Side-chain changes in a minibinder against a glucose PTS component

The starting design was a helical minibinder of 64 residues, modelled with one helix lying across strands and loops of its target. That target was the glucose-specific IIC/IIB/IIA component of a phosphotransferase system (PTS) from Bacillota, possibly represented here by a single domain. Nothing was made or assayed, so all structures and outcomes are computed predictions.

Target sequence: MFLKFKKEEDICSPINGTVKPITEAPDPAFSQKMMGDGFCVEPEDGVVVSPVKGTVATVFPTKHAVGITTKKGLELIIHFGMETVSLNGEGFTALVEAGDKVDVGDELLKVDIEKIKDKVPSLVTPVVVSNAEGKTFDLVKEGKVNRGEVVLKVK

Starting binder sequence: MLEEALRRALERSSPYIRSYFEKVRGGRSARELLEAIKEKAKKDLEFRIFLYDVIRELIKMERR

This is the structural model for those sequences.
């Protein structure tokens, strides 16, 4: 008889930085989980990689936000900083487009943090699963992380 | 004001989002459009990000 383990999905940090619970995000829409459940990262640099294996669902025109769908149907949003949509793409370079297949660690965005840091209220970057209903979220890492390190397990 | 928030958010949105609004705009109030966006955002990540942007614009306008 086979032992069959329930598979969970790992979500890695997309950014070198400091991981915190999503409830510590400096925007109620994220901290109250209105956009979904996950974590946030205070970035050390502007290199943003895919936190999962999946398909890019969208790169917003202002390039501050990327949506990714995993094979199992998780719908992720990576939203770099707070109020960064108002920069109209200043400081952001997209390295992928909608439809692209990505693996953990594939570069998504490059952000010129020095150029933008004084133009927005925060660089804290939410990483949330927008279709969170019925799922269990286990934050397995807080504090200092490198890109590609597992931070969140979703069942 | 919801109408102005939608306008500002649409200016920064993709052709995909703007195309949707061209299809559904006919005769709808800003409130009816918001409800349509909320329904779309349940299963569409791009609309989810767009909805967040609309909400942020509304919050800014309330600070008069």
């Amino acid at each position: 008889m086979f032992l069959k383990f329930k598979k969970e999905e790992d979500i890695c940090s997309p950014i070198n930085g400091t991981v915190k619970p999503i409830t510590e995000a400096p925007d109620p829409a994220f901290s109250q989980k209105m956009m979904g459940d996950g974590f946030c990262v205070e970035p050390e640099d502007g290199v943003v990689v895919s936190p999962v294996k999946g398909t890019v669902a969208t790169v917003f025109p202002t390039k501050h936000a990327v949506g990714i769908t995993t094979k199992k149907g998780l719908e992720l949003i990576i939203h770099f900083g707070m109020e960064t949509v108002s920069l109209n793409g200043e400081g952001f370079t997209a390295l992928v487009e909608a439809g692209d297949k990505v693996d953990v660690g594939d570069e998504l965005l490059k952000v010129d943090i020095e150029k933008i840091k004084d133009k927005v209220p925060s660089l804290v970057t939410p990483v949330v699963v927008s279709n969170a209903e019925g799922k269990t979220f286990d934050l397995v890492k807080e504090g200092k992380v490198n890109r590609g390190e597992v931070v969140l397990k979703v069942k | 004001m919801l109408e102005e928030a939608l306008r500002r958010a649409l200016e920064r949105s993709s052709p995909y989002i703007r195309s949707y609004f061209e299809k559904v705009r006919g005769g709808r109030s800003a409130r009816e459009l918001l409800e349509a966006i909320k329904e779309k955002a349940k299963k569409d990540l791009e609309f989810r990000i767009f909805l967040y942007d609309v909400i942020r614009e509304l919050i800014k306008m309330e600070r008069r």

Most contacts came from the binder's fourth helix. Leu45 lay on the target's Gly67, Glu75, Leu76 and Ile77, while Glu46, Ile49 and Phe50 gathered around the target's Phe60, with Glu46 also hydrogen bonding to its Thr58. Arg48 reached the target's Met34 backbone and rested against Met35, Ile77 and Ser130. Farther along, Tyr52 sat among the target's Asp27, Ala29, Phe30, Met35 and His79, and Arg56 formed salt bridges with its Asp27 and Glu83. The binder's Asp53 and, from the first helix, Arg12 touched the target's Val85, and Ser14, in a binder loop, met the target's Pro61.

Each round changed the best design so far, called the parent, and was judged against it.

1. Phenylalanine in place of Arg48, valine in place of Ile49 and methionine in place of Lys60 together gave a large predicted loss. The variant could not be placed reliably on the target. Arg48 had supplied a backbone hydrogen bond that phenylalanine cannot make, and Ile49 had covered the target's Phe60, Ala65 and Ile77, whereas Lys60 had only grazed the surface. Lost bonding and thinner packing were both plausible causes, but they could not be separated.

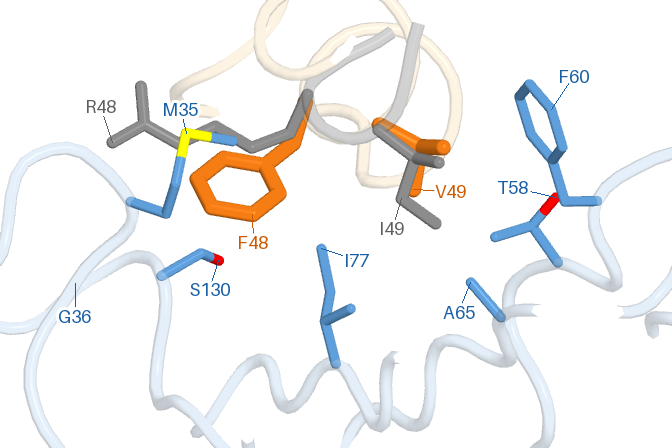
Phenylalanine in place of Arg48 and valine in place of Ile49 near the target's Met35, Phe60 and Ile77, with old side chains gray, new ones orange and target residues blue. In every panel, a dashed line is a polar contact in that particular model; the description keeps to bonds found in a majority of the models.

2. With alanine in place of Ser13, the design ranked better and became the parent. This loop serine had brushed the target's Phe60 and Pro61, and alanine kept just a light touch on Pro61. No new contact explained the gain, although shedding a hydroxyl beside two nonpolar residues may have helped.

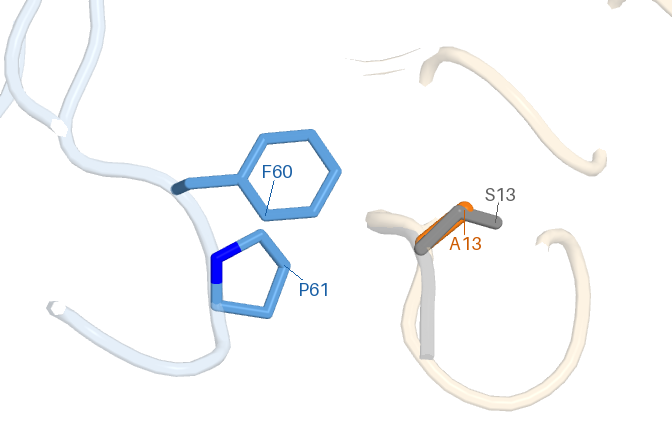
Alanine in place of Ser13, beside the target's Phe60 and Pro61.

3. Methionine in place of Tyr52 made the modelled interaction far weaker, leaving no dependable pose. The tyrosine had hydrogen bonded to the target's Asp27 while packing against Ala29, Phe30, Met35 and His79. Methionine is hydrophobic but has neither a flat ring nor a hydroxyl, so it probably could not serve both the nonpolar and polar parts of this site.

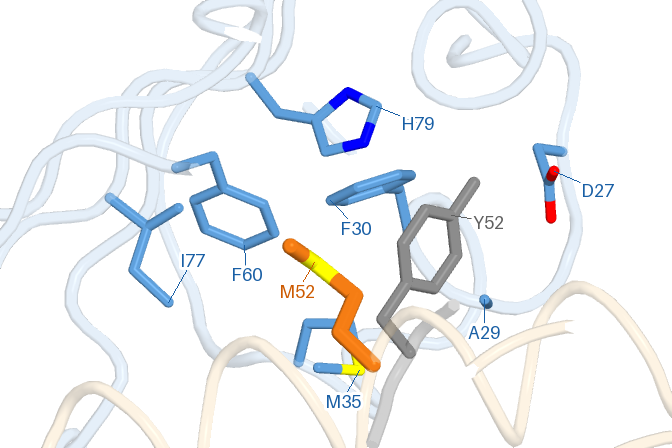
Methionine in place of Tyr52, among the target's Asp27, Phe30, Met35 and His79.

4. Valine in place of Ala13 was far inferior by the score, and its position on the target was uncertain. Alanine had only skimmed the target's Pro61, so there was little direct contact to lose. More likely, a side chain branched close to the backbone crowded the loop or altered its shape.

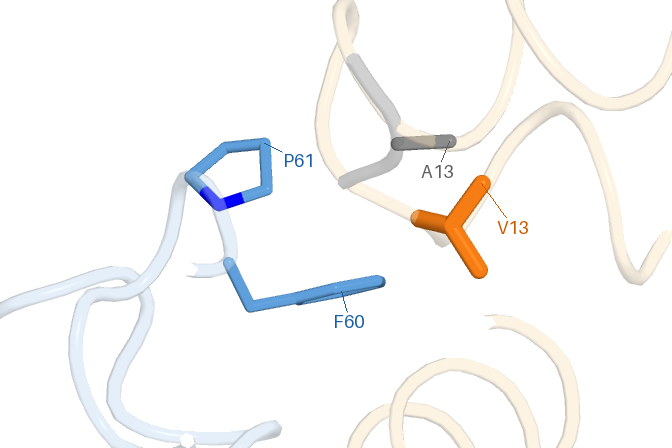
Valine in place of Ala13, with the variant laid onto the parent's pose near the target's Phe60 and Pro61.

5. Methionine in place of Leu45 brought a predicted gain and was carried forward. It retained leucine's contacts with the target's Gly67, Glu75, Leu76 and Ile77 and added Ile68. A longer, unbranched side chain could presumably settle farther along these strands, where glycine leaves room at the surface.

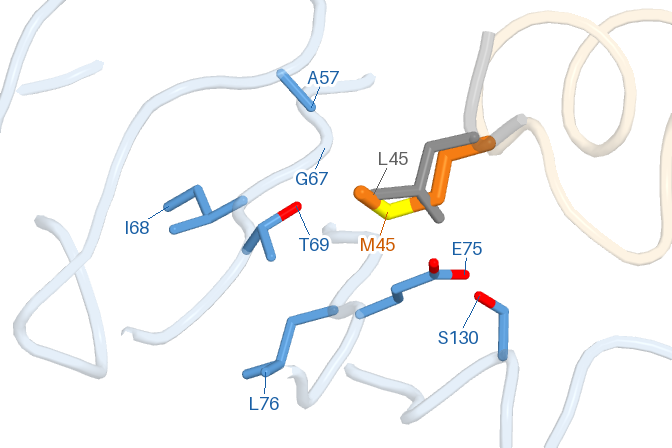
Methionine in place of Leu45, over the target's Gly67, Ile68, Glu75 and Leu76.

6. The design with leucine in place of Phe50 ranked worse, and the parent stayed. Phe50 had rested against the target's Phe60, which the leucine scarcely reached. Both side chains are hydrophobic, so the loss suggested that the reach and broad face of the ring mattered.

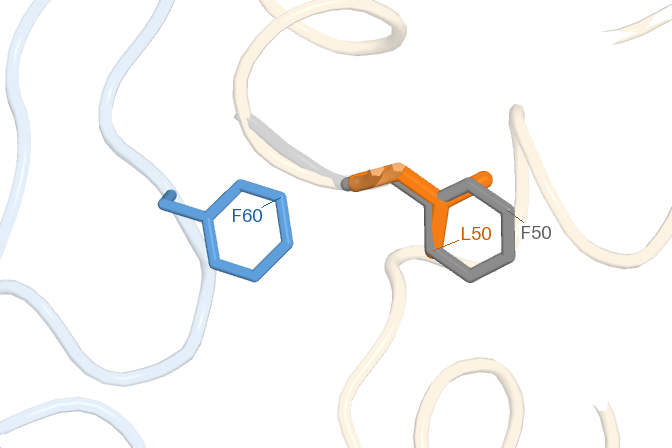
Leucine in place of Phe50, next to the target's Phe60.

7. This round put methionine in place of both Arg48 and Tyr52, and leucine in place of Glu62, and the modelled interaction became much weaker. Met48 still lay on the target's Ile77 and Ser130 but lost Met35 and the hydrogen bond that arginine made in this parent to the Ser130 backbone. Met52 touched the target's Phe30, Met35 and Ile77, giving up Asp27, Ala29 and His79. Binder position 62 stayed out of contact, and new packing by the binder's Ile55 and Arg56 did not compensate. Round 3 suggested that replacing Tyr52 could have been enough to cause the loss.

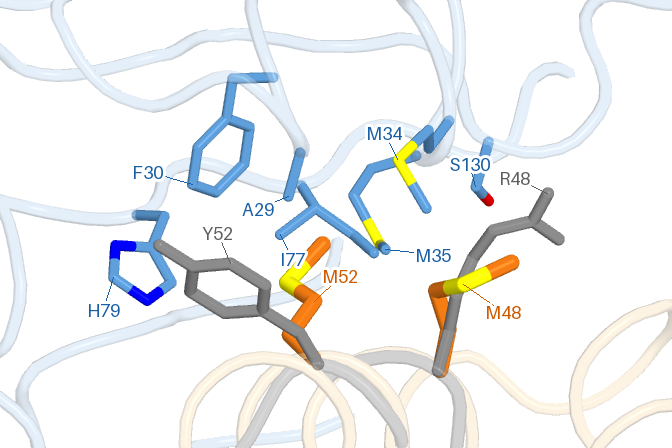
Methionine in place of both Tyr52 and Arg48, near the target's Phe30, Met35, Ile77 and Ser130.

8. Phenylalanine in place of Ile59 left the ranking essentially unchanged and was not adopted in this round. Neither side chain made a lasting contact with the target, so the larger ring apparently had nothing to gain or disturb at the interface.

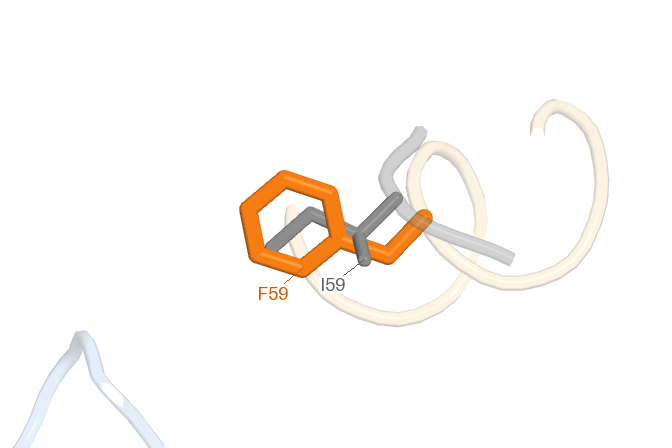
Phenylalanine in place of Ile59, with no target residue close enough to be drawn.

9. Histidine in place of Glu46 produced a large predicted loss, with no trustworthy placement of the binder. Glutamate had hydrogen bonded to the target's Thr58 and packed against Thr58 and Phe60. Histidine can also form hydrogen bonds, but its ring is bulkier and usually uncharged, so either shape or charge could have been responsible.

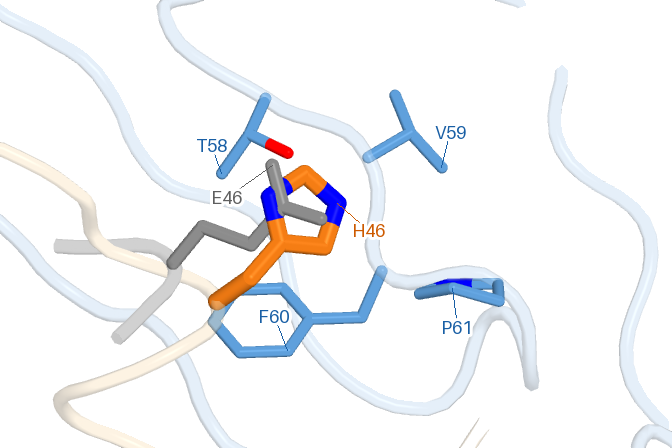
Histidine in place of Glu46, beside the target's Thr58, Phe60 and Pro61.

10. A variant with asparagine in place of Arg12, phenylalanine in place of Ser14 and arginine in place of Lys60 ranked far worse. The first two positions lost their hold on the target's Val85 and Pro61, respectively. Arg60 gained a salt bridge to the target's Glu83, and the binder's Arg48 and Asp53 found new polar partners. However, Arg48 slipped off the target's Met35 and Ile77, and Met45 left its Leu76. The added polar contacts seemingly could not offset the lost packing, though no single change could be blamed.

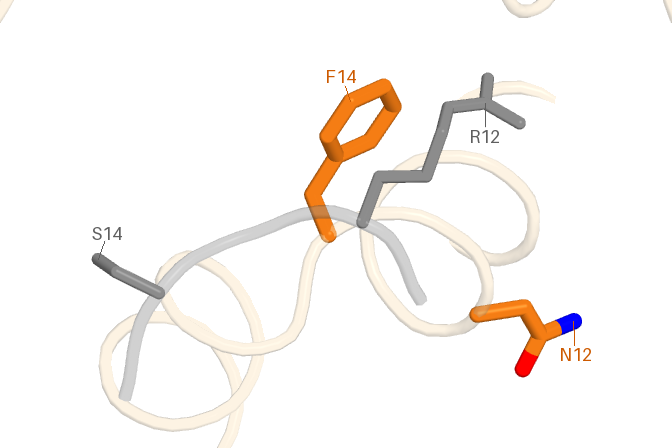
Asparagine in place of Arg12 and phenylalanine in place of Ser14, with the old binder laid onto the new pose and no target residue near enough to draw.

11. With glutamine in place of Glu46, the modelled interaction was far weaker and no convincing pose emerged. Glutamine has nearly the same shape and could in principle have kept the hydrogen bond to the target's Thr58. Taken with the histidine result, this pointed to the negative charge, although the contacts showed no positive partner on the target to explain it.

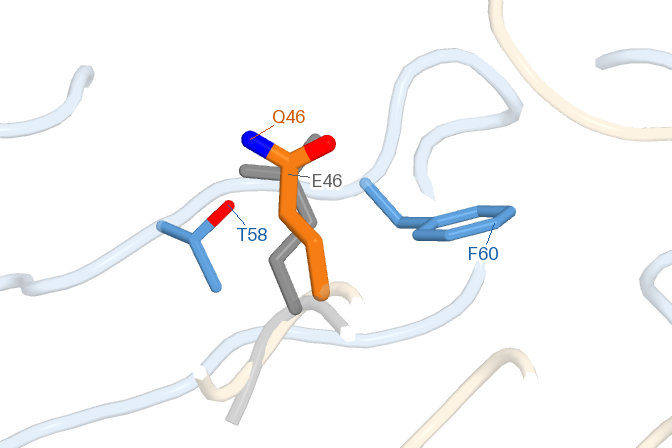
Glutamine in place of Glu46, near the target's Thr58 and Phe60.

12. Histidine in place of Arg12, proline in place of Glu46 and valine in place of Ile49 were together far inferior by the score. The binder again had no reliable pose. The original residues had touched the target's Val85, Thr58 and the nonpolar patch around Phe60. Proline removed the carboxylate and may have distorted the helix, while valine shortened a central side chain, but their individual effects remained unknown.

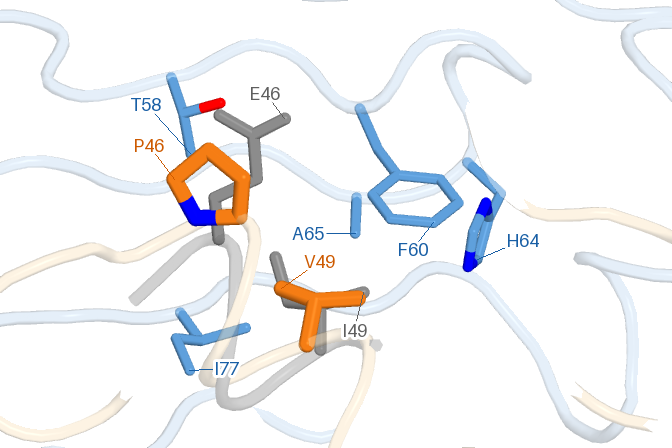
Valine in place of Ile49 and proline in place of Glu46, facing the target's Thr58, Phe60, Ala65 and Ile77.

13. Isoleucine in place of Ala9, tyrosine in place of Arg12 and phenylalanine in place of Ile59 made the modelled interaction stronger, and all three entered the new parent. Where arginine had touched only the target's Val85, Tyr12 spread across Thr62, Val85, Ser86 and Asn88. Ile9 just reached Val85, and Phe59 remained out of contact. Elsewhere, Arg48 gained a salt bridge to the target's Glu75 and a hydrogen bond to Ser130, and Asp53 bonded to the target's His64. In exchange, Met45 left the target's Leu76, Arg48 left its Met35, and Glu46 lost the hydrogen bond to Thr58. The broad tyrosine contact was the likeliest contributor, but it was never tried alone.

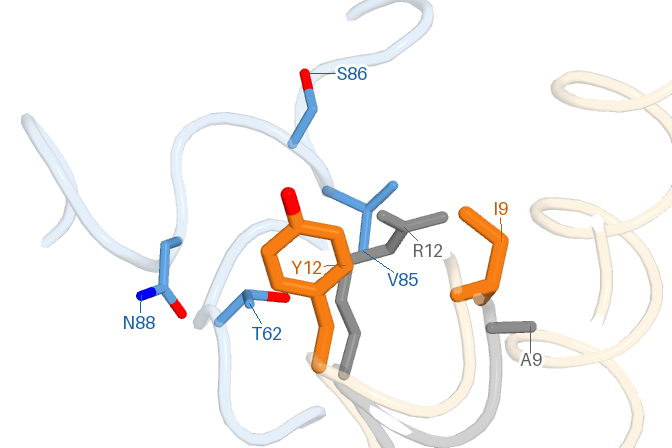
Tyrosine in place of Arg12 and isoleucine in place of Ala9, by the target's Thr62, Val85, Ser86 and Asn88.

14. Proline in place of Ser14 ranked far worse. It still rested on the target's Pro61, but the binder's nearby Tyr12 lost contact with the target's Thr62. That seemed too small a difference to explain the result fully, and proline may also have forced the loop into a less suitable shape.

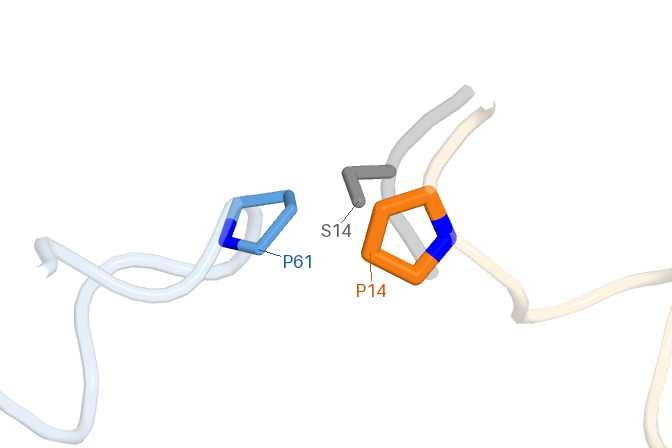
Proline in place of Ser14, against the target's Pro61.

15. Isoleucine in place of Ala13 led to a large predicted loss. Alanine's light contacts with the target's Phe60 and Pro61 disappeared, and Tyr12 came away from the target's Thr62, Val85 and Ser86. The pose shifted, bringing the binder's Tyr16 onto Pro61 and its Glu57 onto Val85, and restoring the bond from Glu46 to Thr58. As with valine, a branched side chain appeared not to fit this loop.

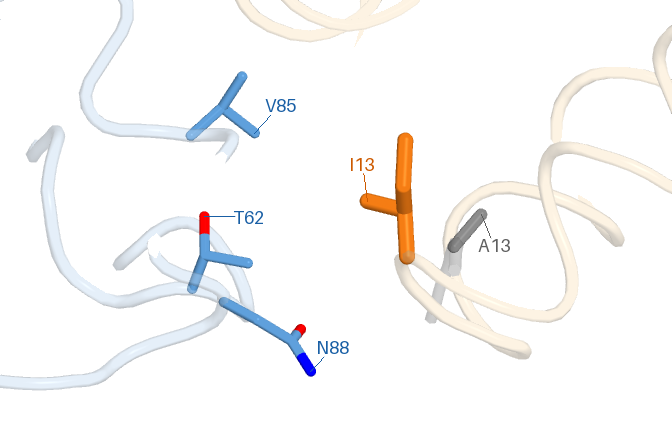
Isoleucine in place of Ala13, with the old binder laid onto the new pose and the target's Thr62, Val85 and Asn88 drawn.

16. Lysine in place of Tyr52 was far inferior by the score. It formed a salt bridge with the target's Asp27 and still touched Phe30, Met35 and His79, though no longer Ala29. The binder's Phe59 also picked up the target's Pro28. Pairing with Asp27 was therefore insufficient, probably because a flexible, charged chain filled this partly nonpolar site less well than a ring.

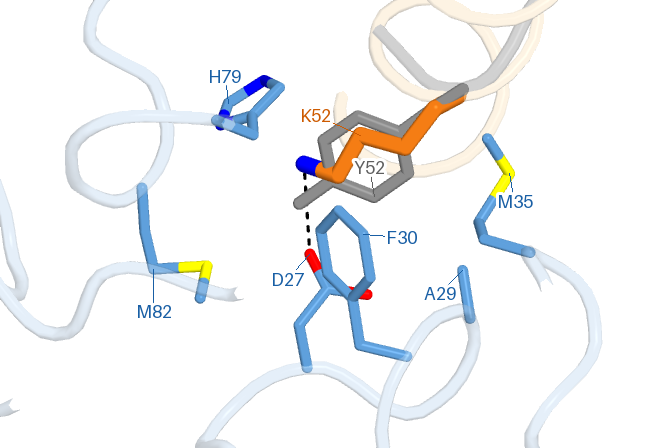
Lysine in place of Tyr52, among the target's Asp27, Ala29, Phe30, Met35 and His79.

17. With phenylalanine in place of Tyr12, aspartate in place of Glu46 and lysine in place of Tyr52, the design ranked far worse. Phe12 touched the same target residues as tyrosine, hinting that the ring supplied those contacts. The shorter Asp46 hydrogen bonded to the target's Thr58 but lost Phe60. Lys52 sat much as in round 16, with an added hydrogen bond to the target's His79. Since lysine alone had caused a large predicted loss, the other two changes could not be judged.

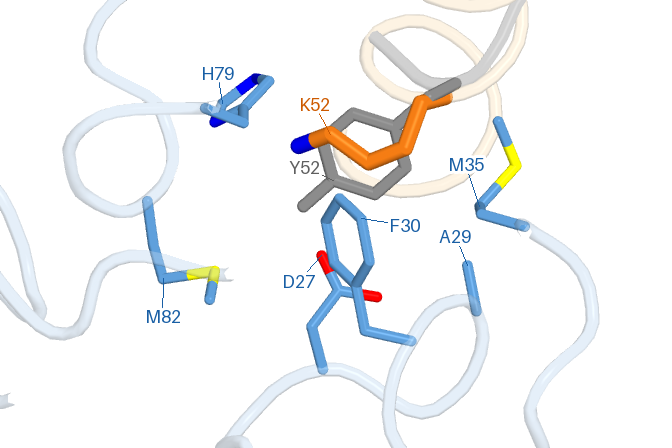
Lysine in place of Tyr52 in the three-change variant, near the target's Asp27, Phe30, Met35 and His79.

18. Glycine in place of Ala13, lysine in place of Arg48 and phenylalanine in place of Tyr52 left the modelled interaction much weaker. Gly13 kept alanine's light contacts, and Lys48 preserved the salt bridge to the target's Glu75 and the hydrogen bond to Ser130. Phe52 held on to the target's Phe30 and Met35 but exchanged Asp27, Ala29 and His79 for Ile77 and Val128. Extra packing by the binder's Ile17 and Met45 did not rescue it. The shift suggested that tyrosine's hydroxyl positioned the ring, although a looser glycine loop or the lysine could also have contributed.

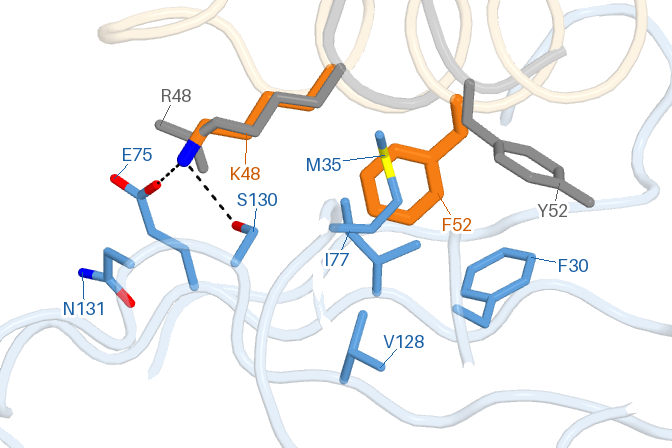
Phenylalanine in place of Tyr52 and lysine in place of Arg48, near the target's Phe30, Met35, Glu75, Ile77 and Ser130.

19. Asparagine in place of Tyr52 gave a large predicted loss. Of tyrosine's target partners it retained only Met35, and contacts gained by the binder's Met45 and Ile55 did not make up the difference. Asparagine is polar but was presumably too short to fill the site and reach the target's Asp27.

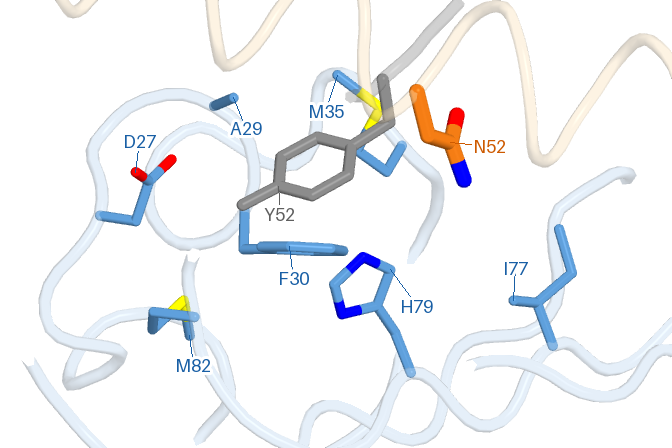
Asparagine in place of Tyr52, with the target's Asp27, Phe30, Met35 and His79 around it.

The best design overall came from round 13. It carried Ile9, Tyr12, Ala13, Met45 and Phe59, ranked far better than the start, and had a confidently predicted interface.

Final binder sequence: MLEEALRRILEYASPYIRSYFEKVRGGRSARELLEAIKEKAKKDMEFRIFLYDVIRELFKMERR

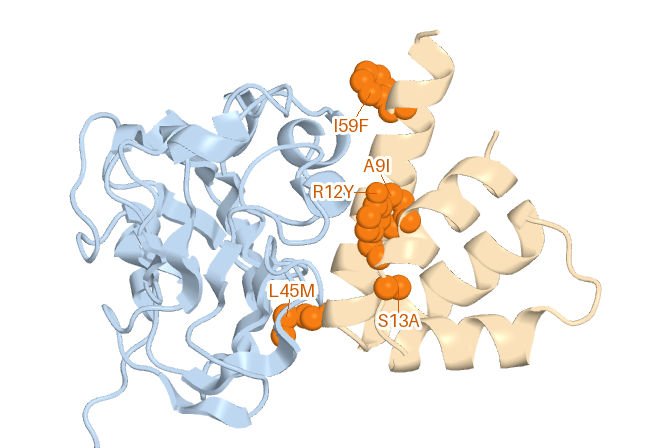
The whole final complex, with the target pale blue, the binder pale orange and the side chains that differ from the start shown as orange spheres.

For this target, the predictions favored a helix with close nonpolar packing bordered by polar contacts. The clearest preference was for tyrosine at binder position 52, with its ring against the target's Phe30 and Met35 and a hydrogen bond to Asp27. Methionine did better than leucine at 45, over the target's Gly67 and Ile68. Around the target's Phe60, the models preferred phenylalanine to leucine at 50 and glutamate to glutamine or histidine at 46, even though the best design lacked the bond to Thr58. Ile49 was central to that patch but was never changed alone.

At the edges, the best model paired the binder's Arg48 with the target's Glu75, Asp53 with His64 and His79, Arg56 with Asp27 and Glu83, and Lys60 with Glu83, though none was tested in isolation. It also laid Tyr12 across the target's Thr62 and Val85, a ring introduced alongside other changes. In the adjoining binder loop, the predictions favored a small alanine at 13 and keeping serine at 14. They argued against branched side chains at 13, proline at 14, removing the charge at 46, and giving up Tyr52, even for a salt bridge.